# Mutations in a minibinder against a bacterial peroxiredoxin

The target, a bacterial thioredoxin-dependent peroxiredoxin: MVEVGQLAPDFELISDREETVRLSDFRGQKVVLYFYPKADTPGCTKQACALRDIHPQVESASTVVIGISPDKPVKLAKFREKYQLPFILLSDPDHQVAEAYGAWGEKRSFGKTYYGIVRSHFAIDEGGHLVEARLNVKPLSTADLALHLVTA

The starting 94-residue minibinder: MSFRELLDRKEREYFRRRAELLASGASPEELFAAYLAFRKEMFQRLAERGLSLESLLRVSDIFQRYSLRMRREGDFSEATVEAFFRDIRRVVLQ

Modelled complex:
């Protein structure tokens, strides 16, 4: 479980473009990092599109958005193309990075309990330290977080 | 000022700043910080002048791709910077 103030756990994941991306690649920039269960589903699409729509404000403040899900790179590439997503999409197929952030846990659907990705978002400062950590977030709140970070 | 004139000016400014930094012995971190400051300013100028949302998103994507090369490989070479501005022009000047 991560806490505000600590160095955010580093990771190395493959993007939808088959490129290796590390969190530490973004030192010097603020990062909005979010986890979502599955590309191209209603909630996840709403979350991604809200972030896309404010992207010029985010880029103008040198802030980076990174979305992580268990989807394979090819599915993430289709998701990007379908919705014209401008930010980084990373594949965590074994949910190891999600576990490191506490974004893997017990979920409930139709009265049944199972384990899966917990929709979550995190804000990371230019030095790589967590300044916000939230689990079980609503899809639109991540764009609100990003706007808060770039207007502060 | 046209988008072409803006981009020509920005390219000259970046090459000048890059040369100053290299002459002073700047670290890879200092070179990357200068790149980040430069692209932030260029993006703001493009947005101010009314570049479309679609084009701004494509410019940002180019920024992301070159940032990985510069950070990961330490590649601030003239060839890489020239390619960066070529790709930006292709989007902006269509």
């Amino acid at each position: 479980m991560v806490e505000v103030g600590q160095l955010a756990p580093d990771f190395e994941l493959i993007s939808d473009r088959e490129e290796t991306v590390r969190l530490s690649d973004f030192r010097g920039q603020k990062v909005v990092l979010y986890f979502y269960p599955k590309a191209d589903t209603p909630g996840c699409t709403k979350q991604a599109c809200a972030l896309r729509d404010i992207h010029p404000q985010v880029e103008s403040a040198s802030t980076v958005v990174i979305g992580i899900s268990p989807d394979k790179p090819v599915k993430l590439a289709k998701f990007r193309e379908k919705y014209q997503l401008p930010f980084i999409l990373l594949s965590d197929p074994d949910h190891q990075v999600a576990e490191a952030y506490g974004a893997w846990g017990e979920k409930r659907s139709f009265g049944k309990t199972y384990y899966g990705i917990v929709r979550s978002h995190f804000a990371i400062d230019e030095g790589g330290h967590l300044v916000e950590a939230r689990l079980n977030v609503k899809p639109l709140s991540t764009a609100d977080l990003a706007l808060h970070l770039v207007t502060a | 000022m046209s988008f072409r004139e803006l981009l020509d000016r920005k390219e000259r400014e970046y090459f000048r700043r890059r040369a100053e930094l290299l002459a002073s012995g700047a670290s890879p971190e200092e070179l990357f910080a200068a790149y980040l400051a430069f692209r932030k300013e260029m993006f703001q100028r493009l947005a101010e002048r009314g570049l479309s949302l679609e084009s701004l998103l494509r410019v940002s994507d180019i920024f992301q791709r070159y940032s990985l090369r510069m950070r990961r490989e330490g590649d601030f070479s003239e060839a890489t910077v020239e390619a960066f501005f070529r790709d930006i022009r292709r989007v902006v000047l269509q």

The site combines a helical stretch of the target, carrying H55, P56, E59 and S60, with nearby loops, strands and a short helix bearing D25. Binder helix 2 lies against target Q29 and P56, E59 and S60, while helix 3 runs from P56 past P86 and I88 toward D25. All structures and binding effects described here are computed, and none is measured. Each candidate is made from the current lead, initially the starting design, and compared with it.

1. With L36V and R65E, the candidate is predicted to bind far more weakly. In the lead, L36 on helix 2 rests against target Q29, and R65 on helix 3 sits near the like-charged target R17. Glutamate might seem the better partner for R17, but no reliable bound arrangement emerges, and the two mutations' effects cannot be separated. Both are dropped.

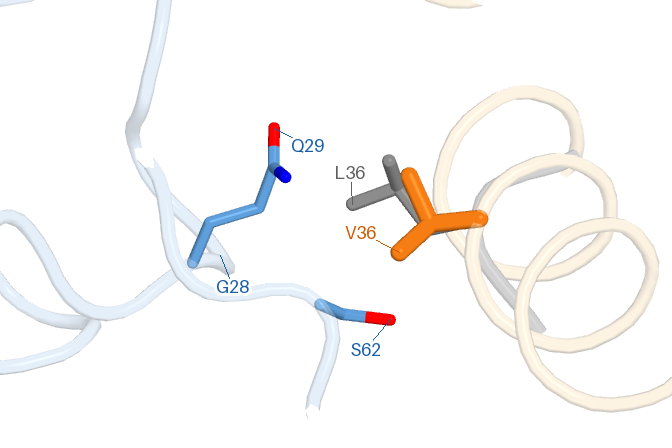
L36V near target G28, Q29 and S62, with the old side chain gray, the new one orange and target residues blue. Dashes in these pictures mark polar contacts in a single prediction; the text follows the consensus of the predictions, so the two can differ.

2. Pairing L36V with R71K gives what is expected to be a weaker binder. The shorter valine only grazes target Q29 and S62. On helix 3, lysine still lies against target D25 but lacks arginine's hydrogen bonds to the backbone of D25 and R27. Binder L68 also leaves D25, while binder D61 gains a salt bridge to target R80. Either mutation could be responsible, and neither is kept.

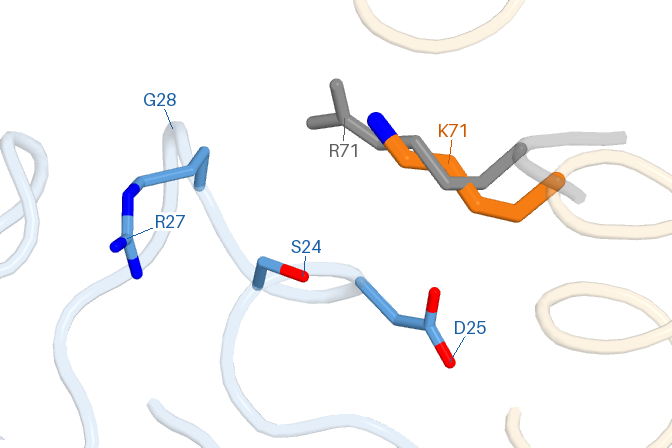
R71K beside target S24, D25, R27 and G28.

3. A33M is predicted to bind more tightly. The alanine on helix 2 makes no lasting contact, whereas methionine reaches target G28. Glycine leaves its backbone exposed, and a long, flexible nonpolar side chain plausibly helps by covering it. This candidate becomes the current lead.

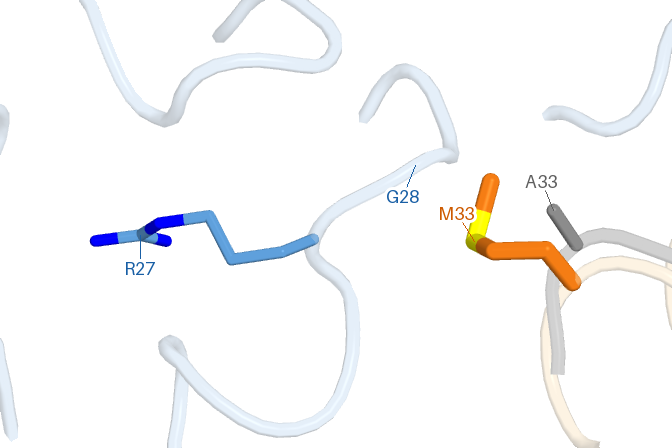
A33M with target R27 and G28.

4. The F43L candidate is predicted to bind much worse. F43, on helix 2, spreads its ring across target P56, E59 and S60; with leucine, the complex cannot be modelled with confidence. Nonpolar character alone seems insufficient here, and the lead keeps F43.

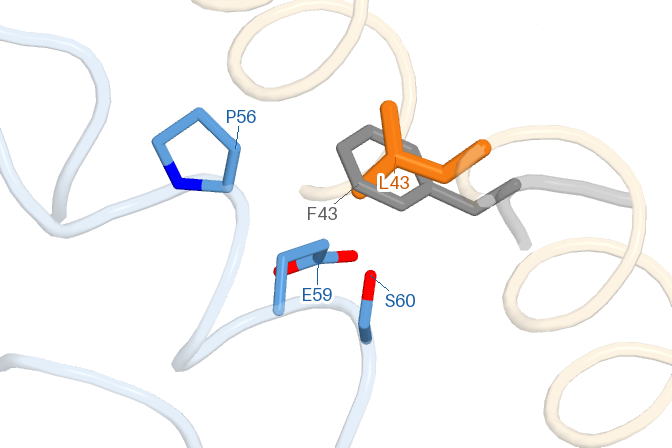
F43L at target P56, E59 and S60.

5. K40S leaves predicted binding about the same. On helix 2, lysine's packing against target S60 gives way to a serine hydrogen bond with that residue's backbone, and binder R71 stops packing against target D25. These changes may offset one another. K40 stays.

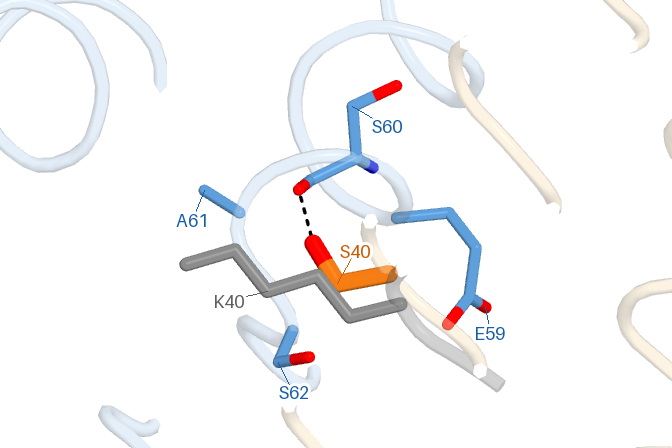
K40S alongside target E59, S60, A61 and S62.

6. After D61Q, the candidate is expected to bind about as well as the lead. The helix 3 aspartate forms a salt bridge with target R17; glutamine instead hydrogen-bonds to R17 and leans on target P86. Binder Q64 gains contact with target F87, while binder S60 stops packing on target E59. A neutral polar partner apparently suits R17 equally well, and the lead is unchanged.

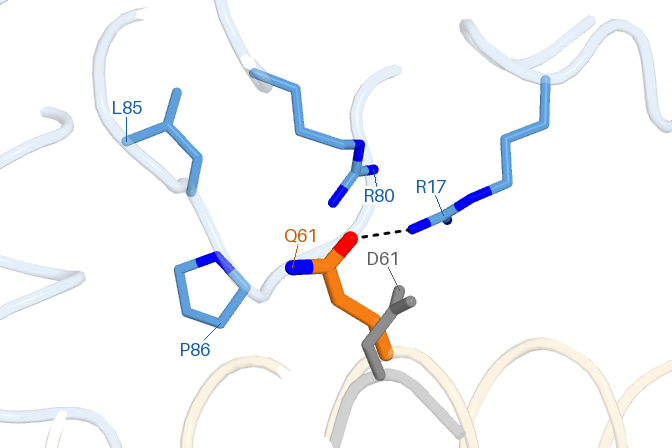
D61Q among target R17, R80, L85 and P86.

7. Together, L36F and R39Y are expected to make a far weaker binder. These helix 2 mutations put aromatic rings in place of the leucine against target Q29 and the arginine paired with target E59. No dependable binding geometry results. Crowding or the missing positive charge could be the cause, and both mutations are discarded.

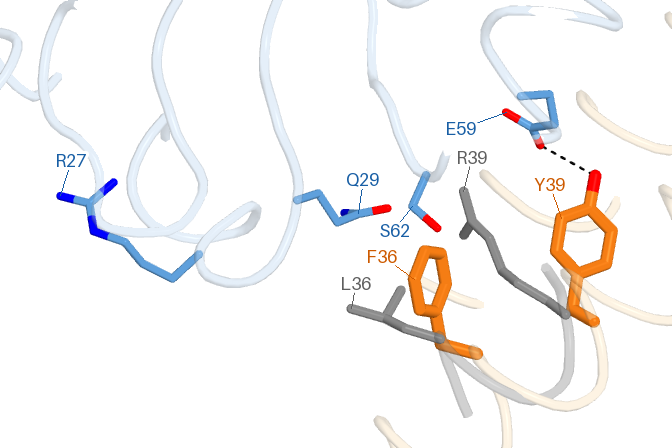
L36F and R39Y with target R27, Q29, E59 and S62.

8. L53F is predicted to bind far more tightly. Leucine on helix 3 touches target P56, and phenylalanine keeps that contact while extending to target D53. Binder L57 now also meets P56 and binder L36 reaches target G28, although binder K40 leaves target S60. The broad ring probably covers this helical surface more fully, and aromatic rings often pack well against proline. The candidate takes over as the current lead.

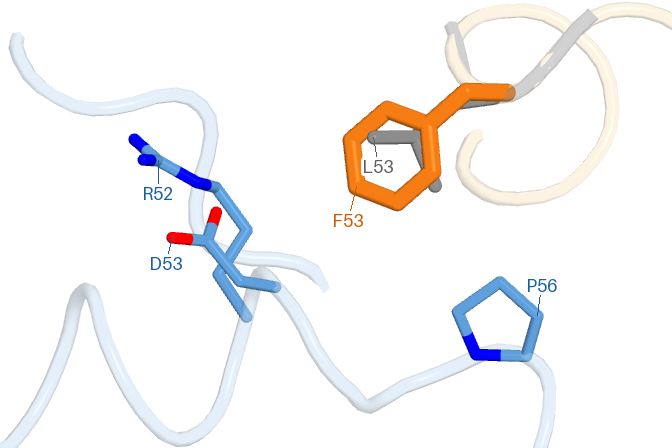
L53F against target R52, D53 and P56.

9. With F43I on helix 2, the design is predicted to bind much more weakly. Isoleucine retains target E59 and S60 but loses P56. Hydrogen bonds disappear too: from binder Q44 to the target S60 backbone, and from binder S60 to target H55 and E59. Binder F63 gains contact with E59, apparently to little avail. The ring at 43 may seat the surrounding polar groups, and it is retained.

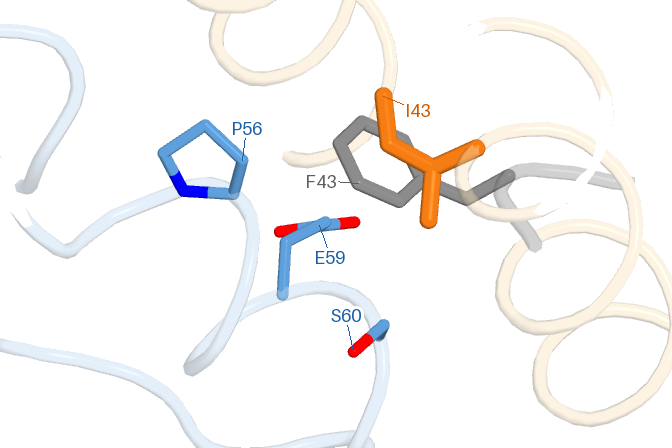
F43I facing target P56, E59 and S60.

10. F43E is expected to be a far weaker binder, and its position on the target is uncertain. It removes the ring covering target P56, E59 and S60 and brings a negative charge near E59. Repulsion may contribute, but leucine and isoleucine also fare badly, so loss of the broad aromatic surface is the likelier common cause. F43 remains.

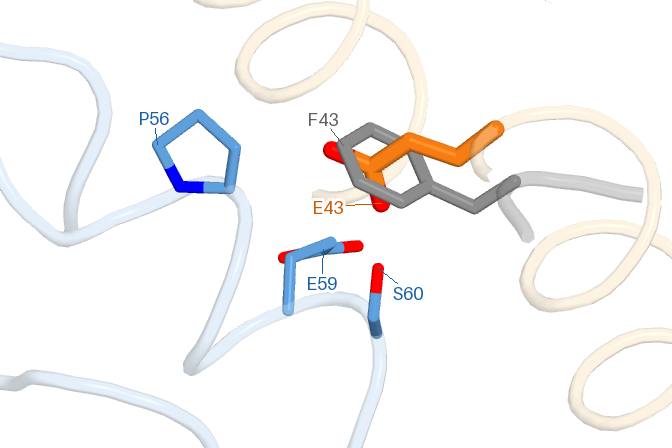
F43E near target P56, E59 and S60.

11. The combination of L36T and R39S on helix 2 is predicted to bind far worse. Where leucine covers target G28 and Q29, threonine just brushes Q29, and serine offers nothing in place of arginine's salt bridge to target E59. Binder L56 and L57 also leave target P56, and binder F43 leaves target S60, though binder S60 gains packing on target H55. The shorter side chains seem to unsettle the wider interface, in unknown shares. Neither is carried forward.

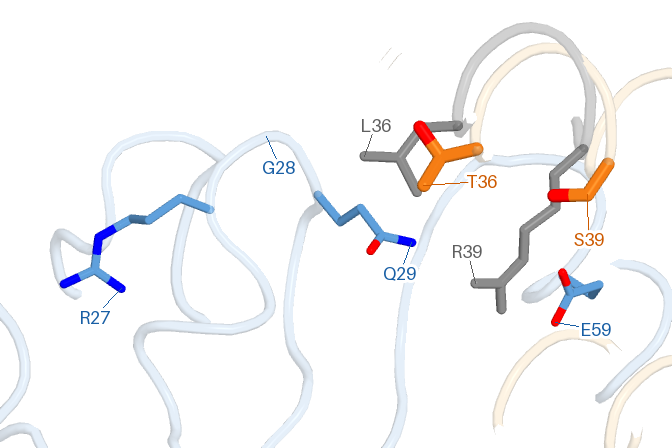
L36T and R39S beside target R27, G28, Q29 and E59.

12. Introducing A26G and F32M yields a design predicted to bind better. Binder position 26, in a loop, has no persistent target contact before or after. On helix 2, F32 skims target D25 and R27, while methionine makes no stable contact. Elsewhere, binder F53 adds target R52 and binder L57 loses target P56. The contacts do not clearly explain the gain, and neither mutation can be credited alone. Both enter the current lead.

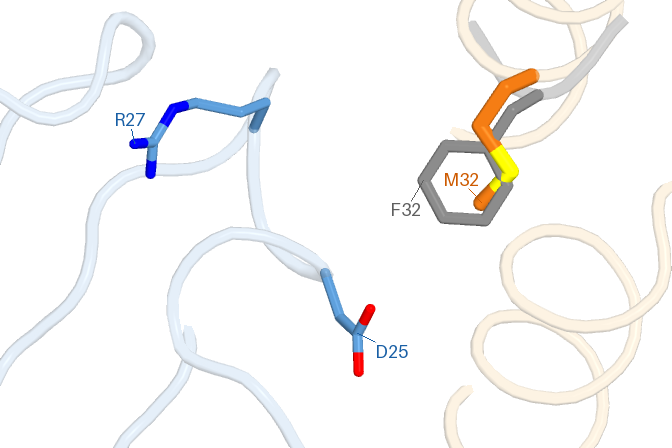
F32M with target D25 and R27.

13. R72A is predicted to bind more weakly. In the current lead, this helix 3 arginine only lightly touches target T20, R22 and D25, and alanine loses even that. Binder L68 shifts from target D25 to V21, binder L36 leaves target G28, and binder F53 leaves target R52. The arginine may help position the helix despite its faint contacts, and it stays.

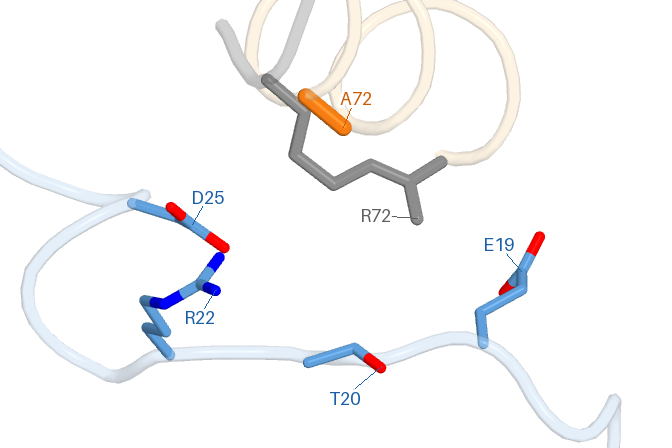
R72A near target E19, T20, R22 and D25.

14. For F63Q, predicted binding is essentially unchanged. Both phenylalanine and glutamine at this helix 3 position make only glancing contact with target E59. This ring seems to contribute little to the interface, which would explain why a polar replacement is tolerated. The lead keeps F63.

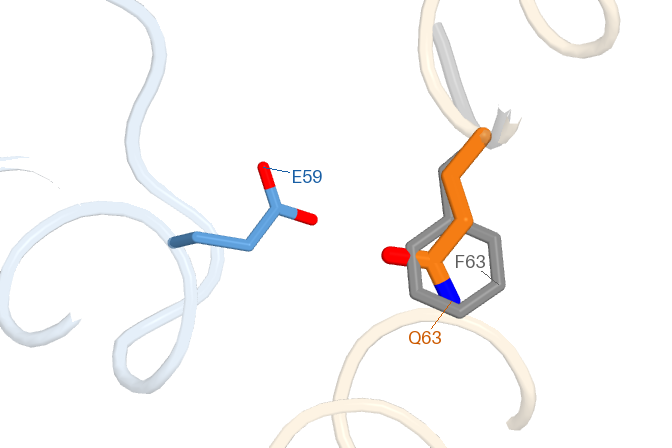
F63Q next to target E59.

15. The R39N candidate is expected to be a weaker binder. Asparagine on helix 2 is short and neutral, and the salt bridge to target E59 vanishes with no lasting contact in its place. Binder F63 settles against E59, while binder L36 loses target G28. Tested alone, this mutation suggests that arginine's reach and charge matter, consistent with the tyrosine and serine candidates. R39 is retained.

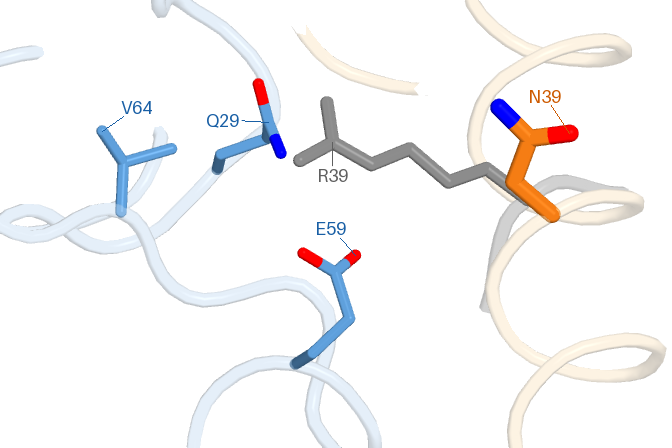
R39N with target Q29, E59 and V64.

The best design overall is candidate 12, carrying A26G, F32M, A33M and L53F. Its interface is modelled with confidence, and it is predicted to bind far more tightly than the starting design.

Its sequence: MSFRELLDRKEREYFRRRAELLASGGSPEELMMAYLAFRKEMFQRLAERGLSFESLLRVSDIFQRYSLRMRREGDFSEATVEAFFRDIRRVVLQ

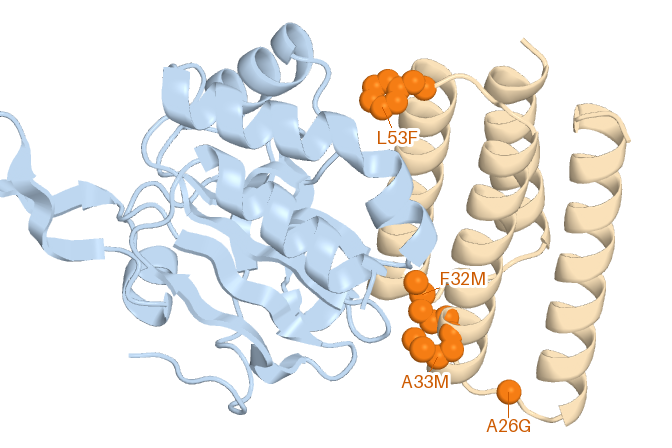
The final complex, with the target pale blue, the binder pale orange and side chains that differ from the start as orange spheres.

## What the target wants from a binder

The predictions favor broad aromatic side chains over the target helix around P56: binder F43 across P56, E59 and S60, and binder F53 across R52, D53 and P56. They also favor a long, positive side chain at binder 39 to pair with target E59, and methionine at binder 33 to cover target G28.

Binder R72 is worth keeping near target D25. So, more tentatively, are L36 against target G28 and Q29, R71 with its backbone hydrogen bonds, and R65, since these are changed only in pairs. Binder G26 and M32 are favored together, for unclear reasons. Positions 40, 61 and 63 accept the polar substitutions tried with little predicted effect.

The predictions argue against aliphatic or acidic replacements for binder F43, against removing the charge at 39, and against trimming R72 merely because its contacts look slight.